# Editing a minibinder against a YdhG-like domain-containing protein

Target sequence: MEKNTPKMQFKNTDEYISSFPENVQNILNKLRDIIRESAPDAEEAISYGMPTFKLNGNLVHFAAYKNHIGFYPTPSGITAFEKELFSYKQSKGAVQFPIDKPIPFDIVKQIVEFRVKENKAKAGTKRTSTKVKSNYI

Starting binder, 85 residues: NKLSRLPTEEELEEYFEEMLKERGIKFGEDAEDVKKQFEVLAPALYDAILDKYDITGNEDFKDELADGVFIMAEHYKNRVIKALQ

Here is the predicted structure of the unmutated complex.
Amino acid sequence: MEKNTPKMQFKNTDEYISSFPENVQNILNKLRDIIRESAPDAEEAISYGMPTFKLNGNLVHFAAYKNHIGFYPTPSGITAFEKELFSYKQSKGAVQFPIDKPIPFDIVKQIVEFRVKENKAKAGTKRTSTKVKSNYI
Amino acid sequence: NKLSRLPTEEELEEYFEEMLKERGIKFGEDAEDVKKQFEVLAPALYDAILDKYDITGNEDFKDELADGVFIMAEHYKNRVIKALQ
Repeated sequence: MEKNTPKMQFKNTDEYISSFPENVQNILNKLRDIIRESAPDAEEAISYGMPTFKLNGNLVHFAAYKNHIGFYPTPSGITAFEKELFSYKQSKGAVQFPIDKPIPFDIVKQIVEFRVKENKAKAGTKRTSTKVKSNYI
Repeated sequence: NKLSRLPTEEELEEYFEEMLKERGIKFGEDAEDVKKQFEVLAPALYDAILDKYDITGNEDFKDELADGVFIMAEHYKNRVIKALQ
């Protein structure tokens, strides 16, 4: 594996996306745009060798492979949308979207919106902030 | 490349450690962070193995491989967390 495995250390999402063929770049840019639209306050980074959005912690990750896009919205994001995702290969924390078929960007948008709400709710209960206790309703 | 049989847990650990090295991944310093890391690392390993090896036409094999990856990842995660204590 080491002899034939390229290094997967990118500086940022632009560099990552640029490393793929044009058709894959188009898919990845659309995915990035949908996530940006759903999570405008999220920061972008590379984590685990792949594009990552962060909003009060990790929000979602995605990566391109030879035949599919891997989308990693955490186990809760997969579980919450299990029915909508049933026709895709899914596992705990991940779903695979074949590159040769339409990507379900509407479902991606819904998953990201769910994850944003989940992360914001968790941030509101952190013990390092006393405003949660004083403003709780 | 072909996988003619399911990898052992030890072989899956080797694949995982290669991925960690290749991607420069370091584990967090507390159990909650490590748990969150594995929520991504386990399925990412499965995807990486599928990308590397030709397993076309055998969905049952893919399902068994996924189970093995998640079992190995659970054991590995628990060892990492124990080492933090």

The site on this YdhG-like domain-containing protein centers on strands carrying M50, H61, Y65, H68, Y72 and Q96, with loops around them. The binder's helix 2 lies across these strands and against target Y48. Helix 1 meets target M8, Q9 and Y48, while helix 3 reaches the target loop from K89 to K92.

All structures and binding outcomes here are computed rather than measured. Each mutant is made from, and compared with, the best design so far, called the current lead.

## Mutant 1: L41Y

Problem: Is L41Y predicted to be affinity-enhancing, affinity-reducing or affinity-neutral?

Solution: Strongly affinity-reducing. In the lead, L41 on helix 2 rests against target Y48. A bulkier tyrosine may crowd that ring, but the mutant has no reliable pose to confirm this. The starting design stays.

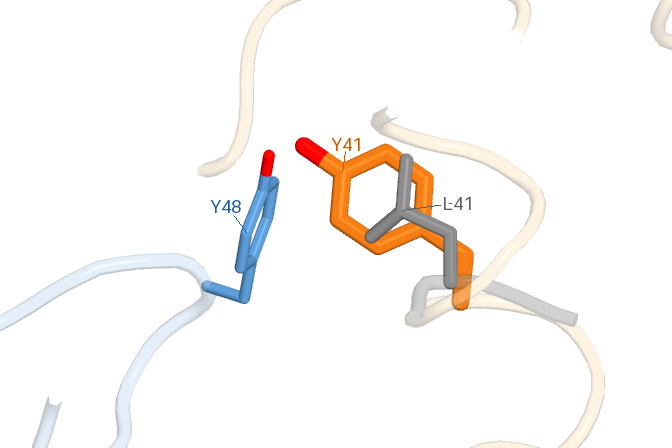
L41Y beside target Y48, with the old side chain gray, the new one orange and target residues blue. Throughout, dashed lines are the polar contacts of just the one model drawn; the discussion ignores those that don't recur across predictions.

## Mutant 2: D51W

Problem: Is D51W predicted to strengthen or weaken binding?

Solution: To weaken it greatly. Binder D51, on helix 2, touches target Y65 and forms backbone-mediated hydrogen bonds with target K66. Tryptophan lacks aspartate's accepting oxygens and may be too large here, though the mutant's placement is uncertain.

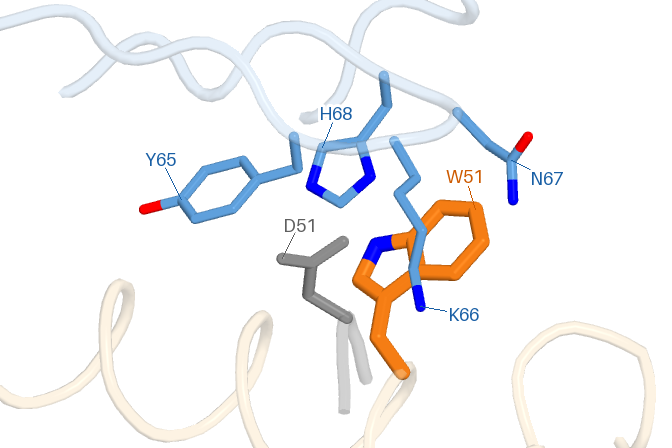
D51W overlaid on the earlier pose, near target Y65, K66, N67 and H68.

## Mutant 3: E22K+L41Y+A44L

Problem: Would you expect E22K+L41Y+A44L to loosen the binder's hold?

Solution: Yes, the predicted hold is far looser. In the lead, binder E22 meets target M8 and Q9, L41 meets target Y48, and A44 grazes target M50, Y65 and Y72. No dependable pose emerges. L41Y is already damaging alone, so the other edits cannot be judged.

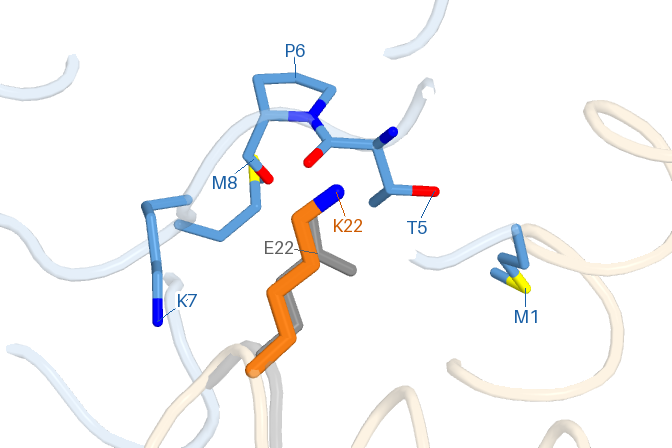
E22K overlaid on the earlier pose, near target T5, P6, K7 and M8.

## Mutant 4: K21E+K35E+A44V

Problem: Which direction does predicted binding move with K21E+K35E+A44V?

Solution: Upward, and all three edits enter the current lead. On helix 2, V44 settles against target M50 and Y72, which alanine only skims. Binder position 21 loses a faint touch on target Q9, position 35 has no lasting contact either way, and P43 leaves target G93. Better hydrophobic filling by valine is a plausible cause, but no mutant isolates it.

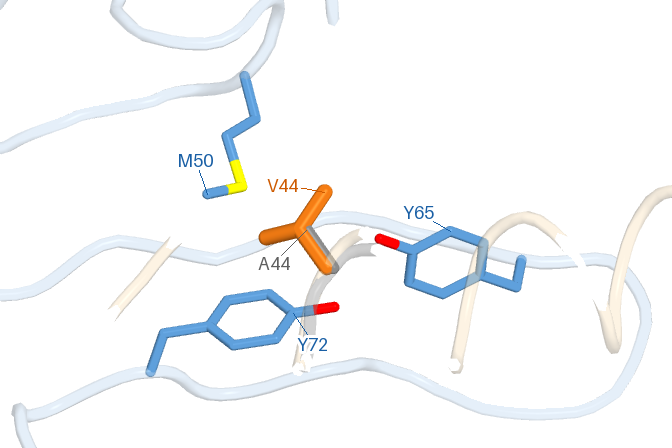
A44V with target M50, Y65 and Y72.

## Mutant 5: A66K

Problem: What's the binding verdict on A66K?

Solution: Favorable, with stronger binding predicted. Alanine on helix 3 has no stable target contact, whereas lysine hydrogen-bonds to the backbone of target Q90 and lies against S91. The extra length probably brings this loop within reach. A66K joins the current lead.

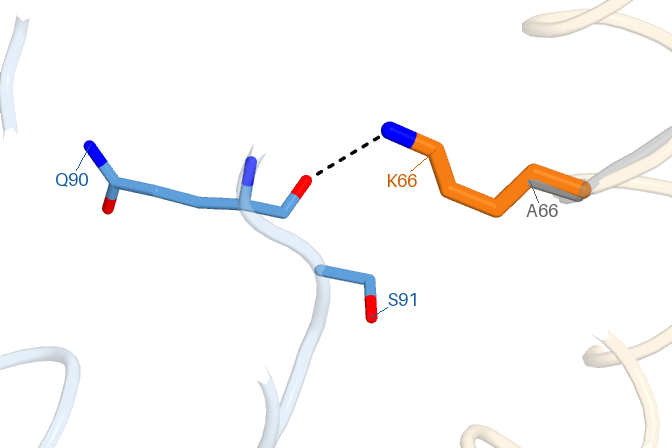
A66K with target Q90 and S91.

## Mutant 6: F70L

Problem: Is F70L worth synthesizing if the goal is tighter binding?

Solution: No, it is predicted to bind far worse. Binder F70, on helix 3, covers target S91 and K92, while leucine keeps no consistent contact. Binder E22 also loses its hydrogen bond to target Q9. The ring's reach and broad face appear to matter.

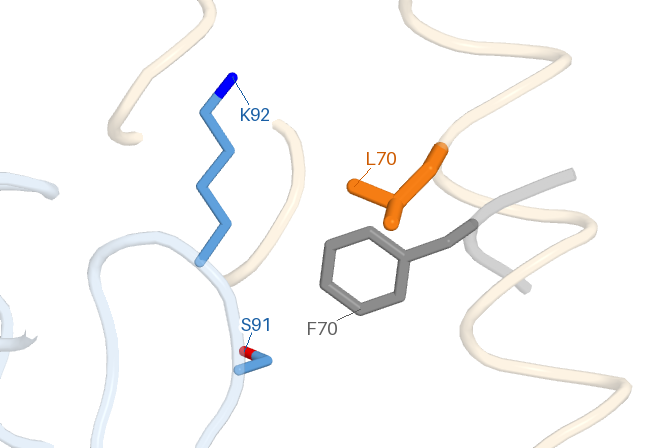
F70L with target S91 and K92.

## Mutant 7: P43Q

Problem: Does P43Q count as affinity-enhancing, affinity-reducing or affinity-neutral?

Solution: Sharply affinity-reducing in the model. Glutamine on helix 2 keeps proline's contacts with target Y72 and A94 and adds a hydrogen bond to S91. However, binder D47, K66 and F70 lose packing against target H68, S91 and K92, respectively. The longer side chain may unsettle its neighbors, outweighing the new bond.

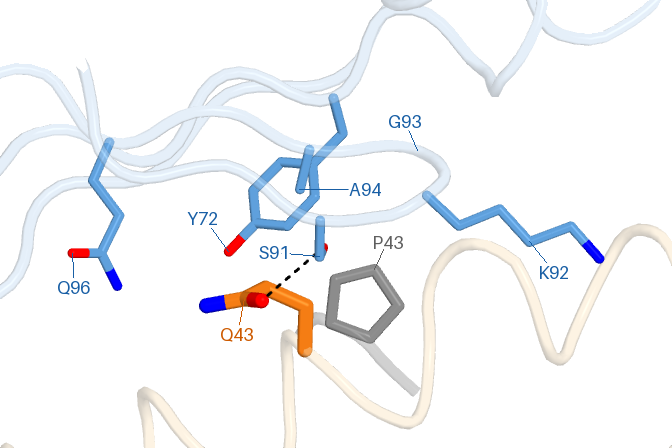
P43Q with target Y72, S91, K92 and A94.

## Mutant 8: R23Y+E39D+L41R

Problem: Should R23Y+E39D+L41R strengthen or weaken binding?

Solution: It is predicted to weaken it severely, leaving no trustworthy pose. In the lead, binder R23 touches target M8, Y48 and G49 and hydrogen-bonds to Y48's backbone. Binder E39 meets target P75, and L41 meets target Y48. Disruption around Y48 is a reasonable guess, but the edits cannot be separated.

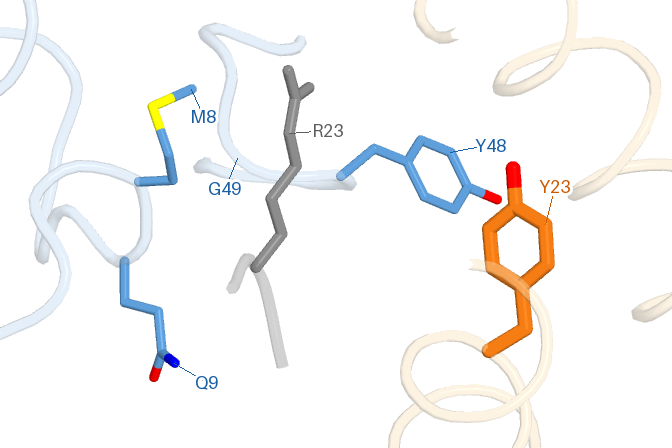
R23Y overlaid on the earlier pose, near target M8, Q9, Y48 and G49.

## Mutant 9: V44E

Problem: Would you expect V44E to loosen the binder's grip?

Solution: Yes, the modelled grip loosens drastically. Valine's contacts with target M50 and Y72 vanish, glutamate finds no steady partner, and the binder adopts a different pose. Burying a charge against methionine and an aromatic ring is probably too costly.

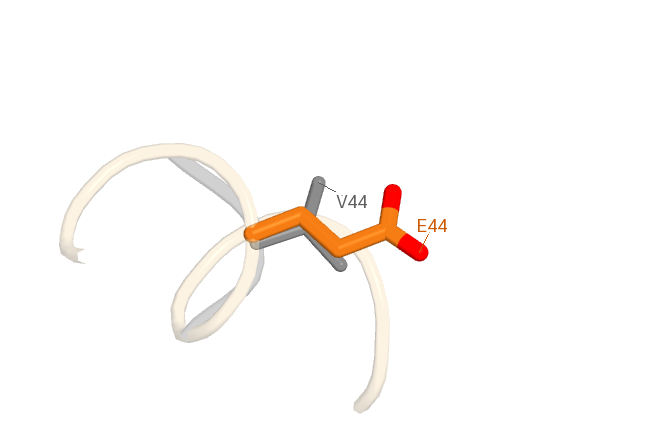
V44E with the old binder overlaid on the new pose and no target residue near enough to draw.

## Mutant 10: A48S

Problem: Which way does predicted binding move with A48S?

Solution: Nowhere much, so the lead is unchanged. Alanine and serine at this helix 2 position both just brush target Y65. Binder K66 loses its packing against target S91, at no evident cost.

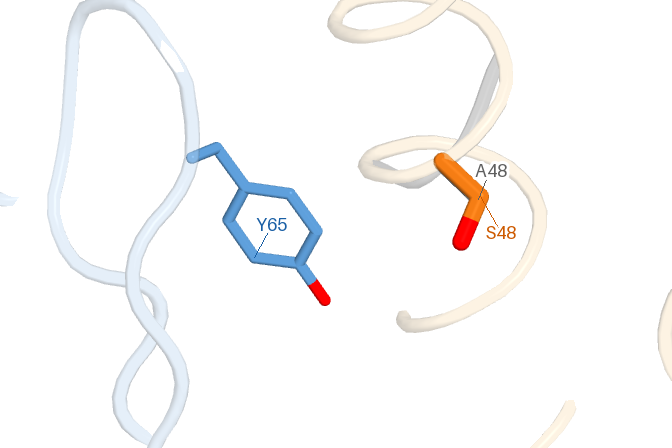
A48S with target Y65.

## Mutant 11: G24L

Problem: What's the verdict on G24L?

Solution: Unfavorable, with weaker binding predicted. In the loop after helix 1, leucine presses against target Q9, which glycine hardly reaches, but binder Q37 loses contact with target Y48. Glycine may permit a loop shape that leucine strains.

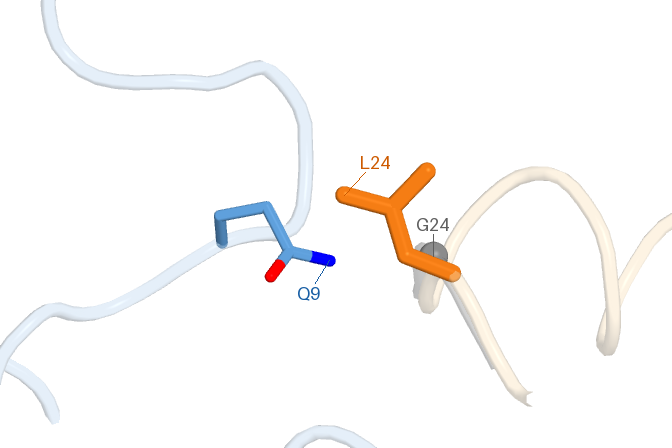
G24L with target Q9.

## Mutant 12: E22S+V40R+D51E

Problem: Is E22S+V40R+D51E worth making for tighter binding?

Solution: No, computed binding is much worse, and the pose is unresolved. In the lead, binder E22 bonds to target Q9, V40 sits against target Y48 and H61, and D51 engages target Y65 and K66. Arginine could overfill valine's space and glutamate could overshoot aspartate's bond, but neither is tested alone.

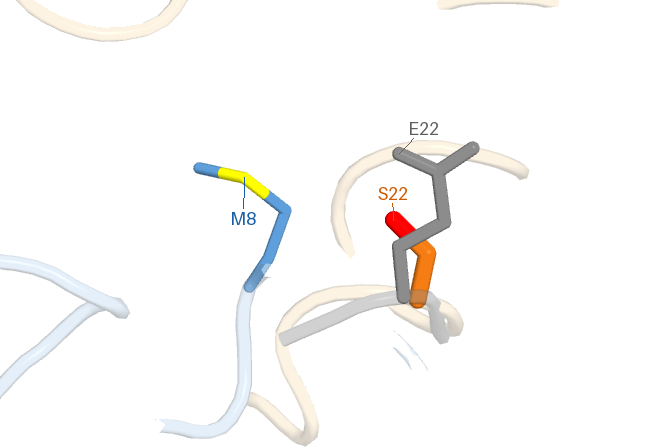
E22S overlaid on the earlier pose, near target M8.

## Mutant 13: K36E

Problem: Is K36E affinity-enhancing, affinity-reducing or affinity-neutral?

Solution: Affinity-enhancing by prediction, and it joins the current lead. Binder K36, on helix 2, sits near the similarly positive target K126. Glutamate forms no persistent contact, so the gain likely comes from relieving repulsion.

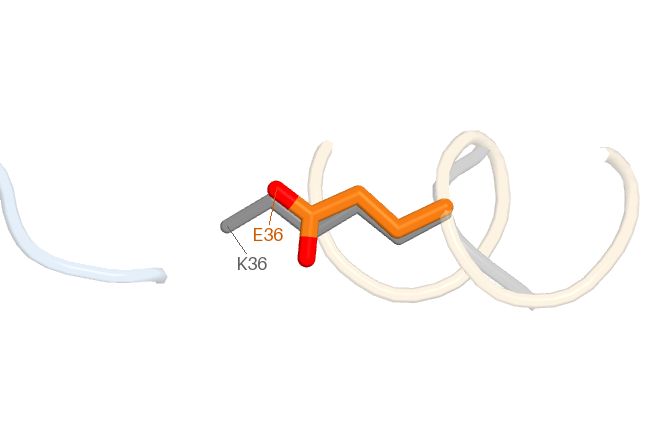
K36E, with no target residue near enough to draw.

## Mutant 14: D47S

Problem: Is D47S predicted to strengthen or weaken binding?

Solution: To weaken it. Binder D47, on helix 2, lies against target Y65 and H68 and hydrogen-bonds to H68, Y72 and Q96. Serine retains only the Y65 packing and the H68 bond. Its short hydroxyl side chain apparently cannot span the network that a carboxylate serves.

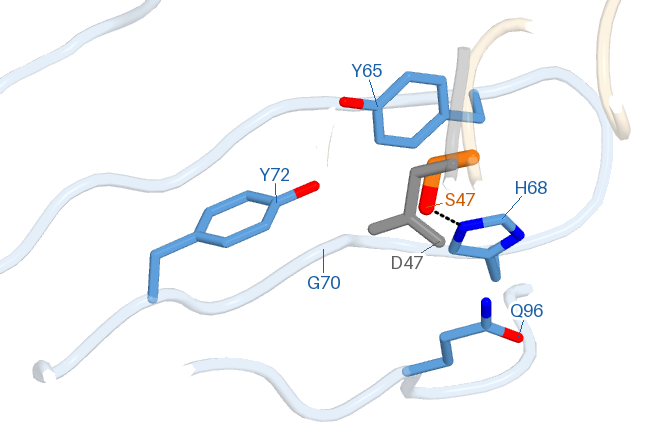
D47S with target Y65, H68, Y72 and Q96.

## Mutant 15: V44M+L50Y+F70L

Problem: Would you expect V44M+L50Y+F70L to loosen the hold?

Solution: Yes, by a wide margin in the model. Binder M44 adds target Y48 to valine's contacts, and Y50 leans on target K89 and Q96, where leucine only grazes target K66 and Q96. But binder L70 loses target S91 and K92, P43 leaves target Y72, and D51's backbone no longer bonds to target K66. Binder K62 also nears the like charge of target K89. F70L is very harmful alone, so the other edits remain unjudged.

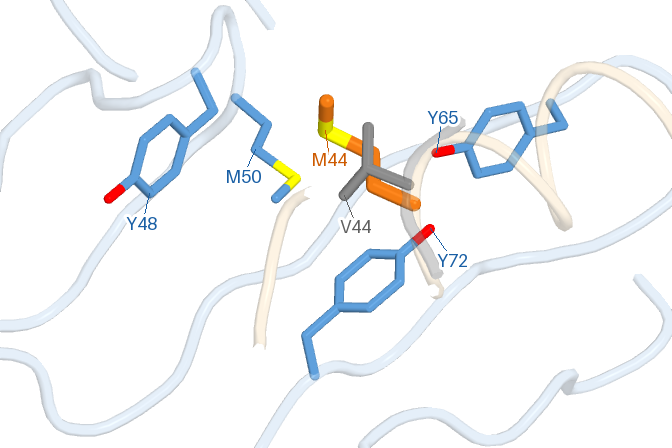
V44M with target Y48, M50, Y65 and Y72.

## Mutant 16: E32D

Problem: Where does predicted binding go with E32D?

Solution: It stays about flat, and the edit is dropped. Neither acid at this helix 2 position holds on to the target. A salt bridge appears between binder D54 and target K66 without clear benefit.

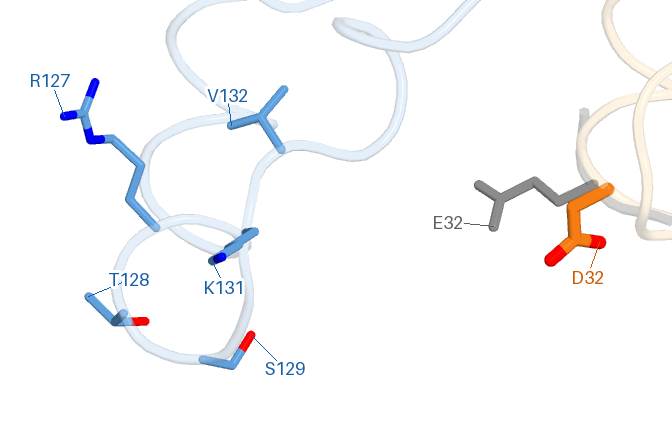
E32D with target R127, T128, S129, K131 and V132.

## Mutant 17: E22K+D51G+D54N

Problem: What's the binding verdict on E22K+D51G+D54N?

Solution: Unfavorable, as weaker binding is expected. Binder K22 keeps target M8 and Q9 and adds T5. In a binder loop, N54 contacts target K66 more fully and hydrogen-bonds to N67, while binder L50 and T56 gain target H68 and N67, respectively. Binder G51, however, gives up target Y65 and the bonds to target K66. That loss, with glycine's poor fit in helices, may outweigh the gains, though it is not isolated.

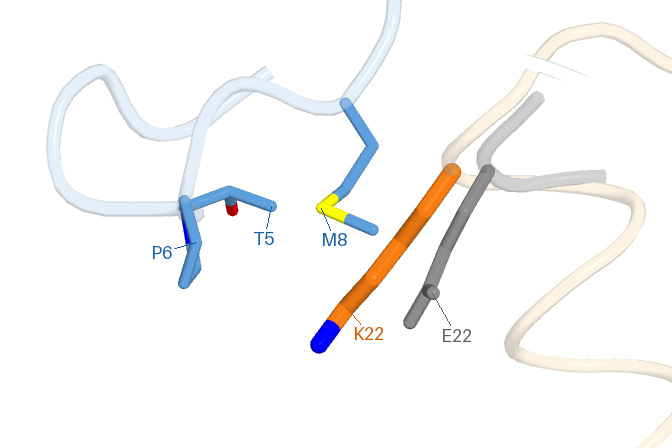
E22K with target T5, P6 and M8.

## Mutant 18: K66M

Problem: Is the binder edit K66M worth synthesizing for tighter binding?

Solution: Probably not, since predicted binding is about the same, and lysine stays. Methionine trades the backbone bond with target Q90 for packing against S91, and binder D54 gains a salt bridge to target K66. Reach may matter more than charge at this helix 3 position.

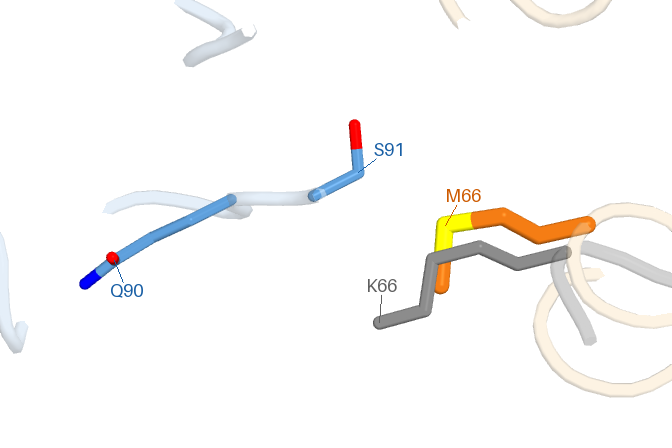
K66M with target Q90 and S91.

## Mutant 19: A48S

Problem: With K36E now present, is A48S affinity-enhancing, affinity-reducing or affinity-neutral?

Solution: Again roughly affinity-neutral in the prediction, and it is not kept. Both small side chains only skim target Y65, so the hydroxyl seems to add little.

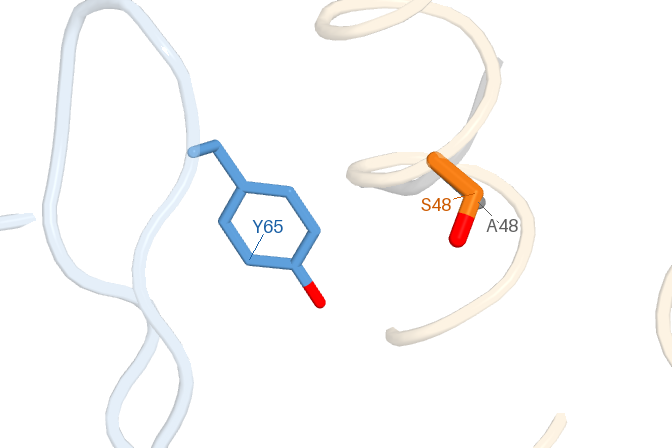
A48S beside target Y65.

## The final design and what this target wants

The best design carries K21E+K35E+K36E+A44V+A66K. It is predicted to bind far better than the start, with a confidently modelled interface.

Final sequence: NKLSRLPTEEELEEYFEEMLEERGIKFGEDAEDVEEQFEVLAPVLYDAILDKYDITGNEDFKDELKDGVFIMAEHYKNRVIKALQ

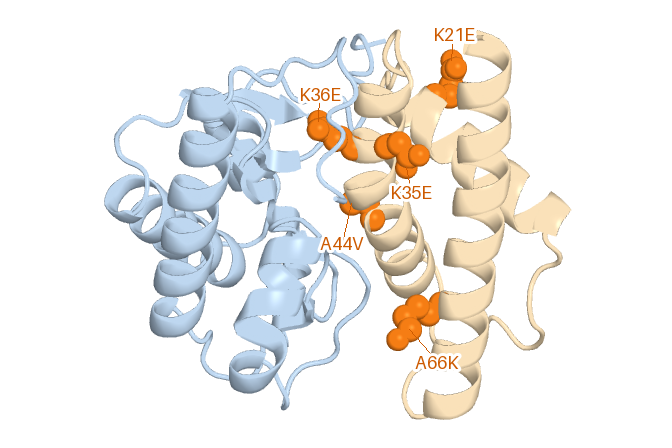
The final complex, with the target pale blue, the binder pale orange and side chains that differ from the start as orange spheres.

The predictions favor compact nonpolar side chains along binder helix 2: V40 and L41 against target Y48, P43 against target Y72 and A94, and V44 against target M50 and Y72. Further along, they favor aspartates, with D47 bonding to target H68, Y72 and Q96, and D51 to the backbone of target K66.

On the flanks, the favored design keeps binder E22 and R23 against target M8, Q9 and Y48, and binder E59 paired with target K89. Helix 3 does best with aromatic F70 and a long side chain, lysine or methionine, at binder position 66. Near target K126, glutamate is preferred to lysine at binder position 36.

The predictions argue against large rings at binder positions 41 and 51, glutamine at 43, a negative charge at 44, smaller side chains at 47 and 70, and leucine in place of G24. They give little reason to pursue new contacts at the expense of established ones.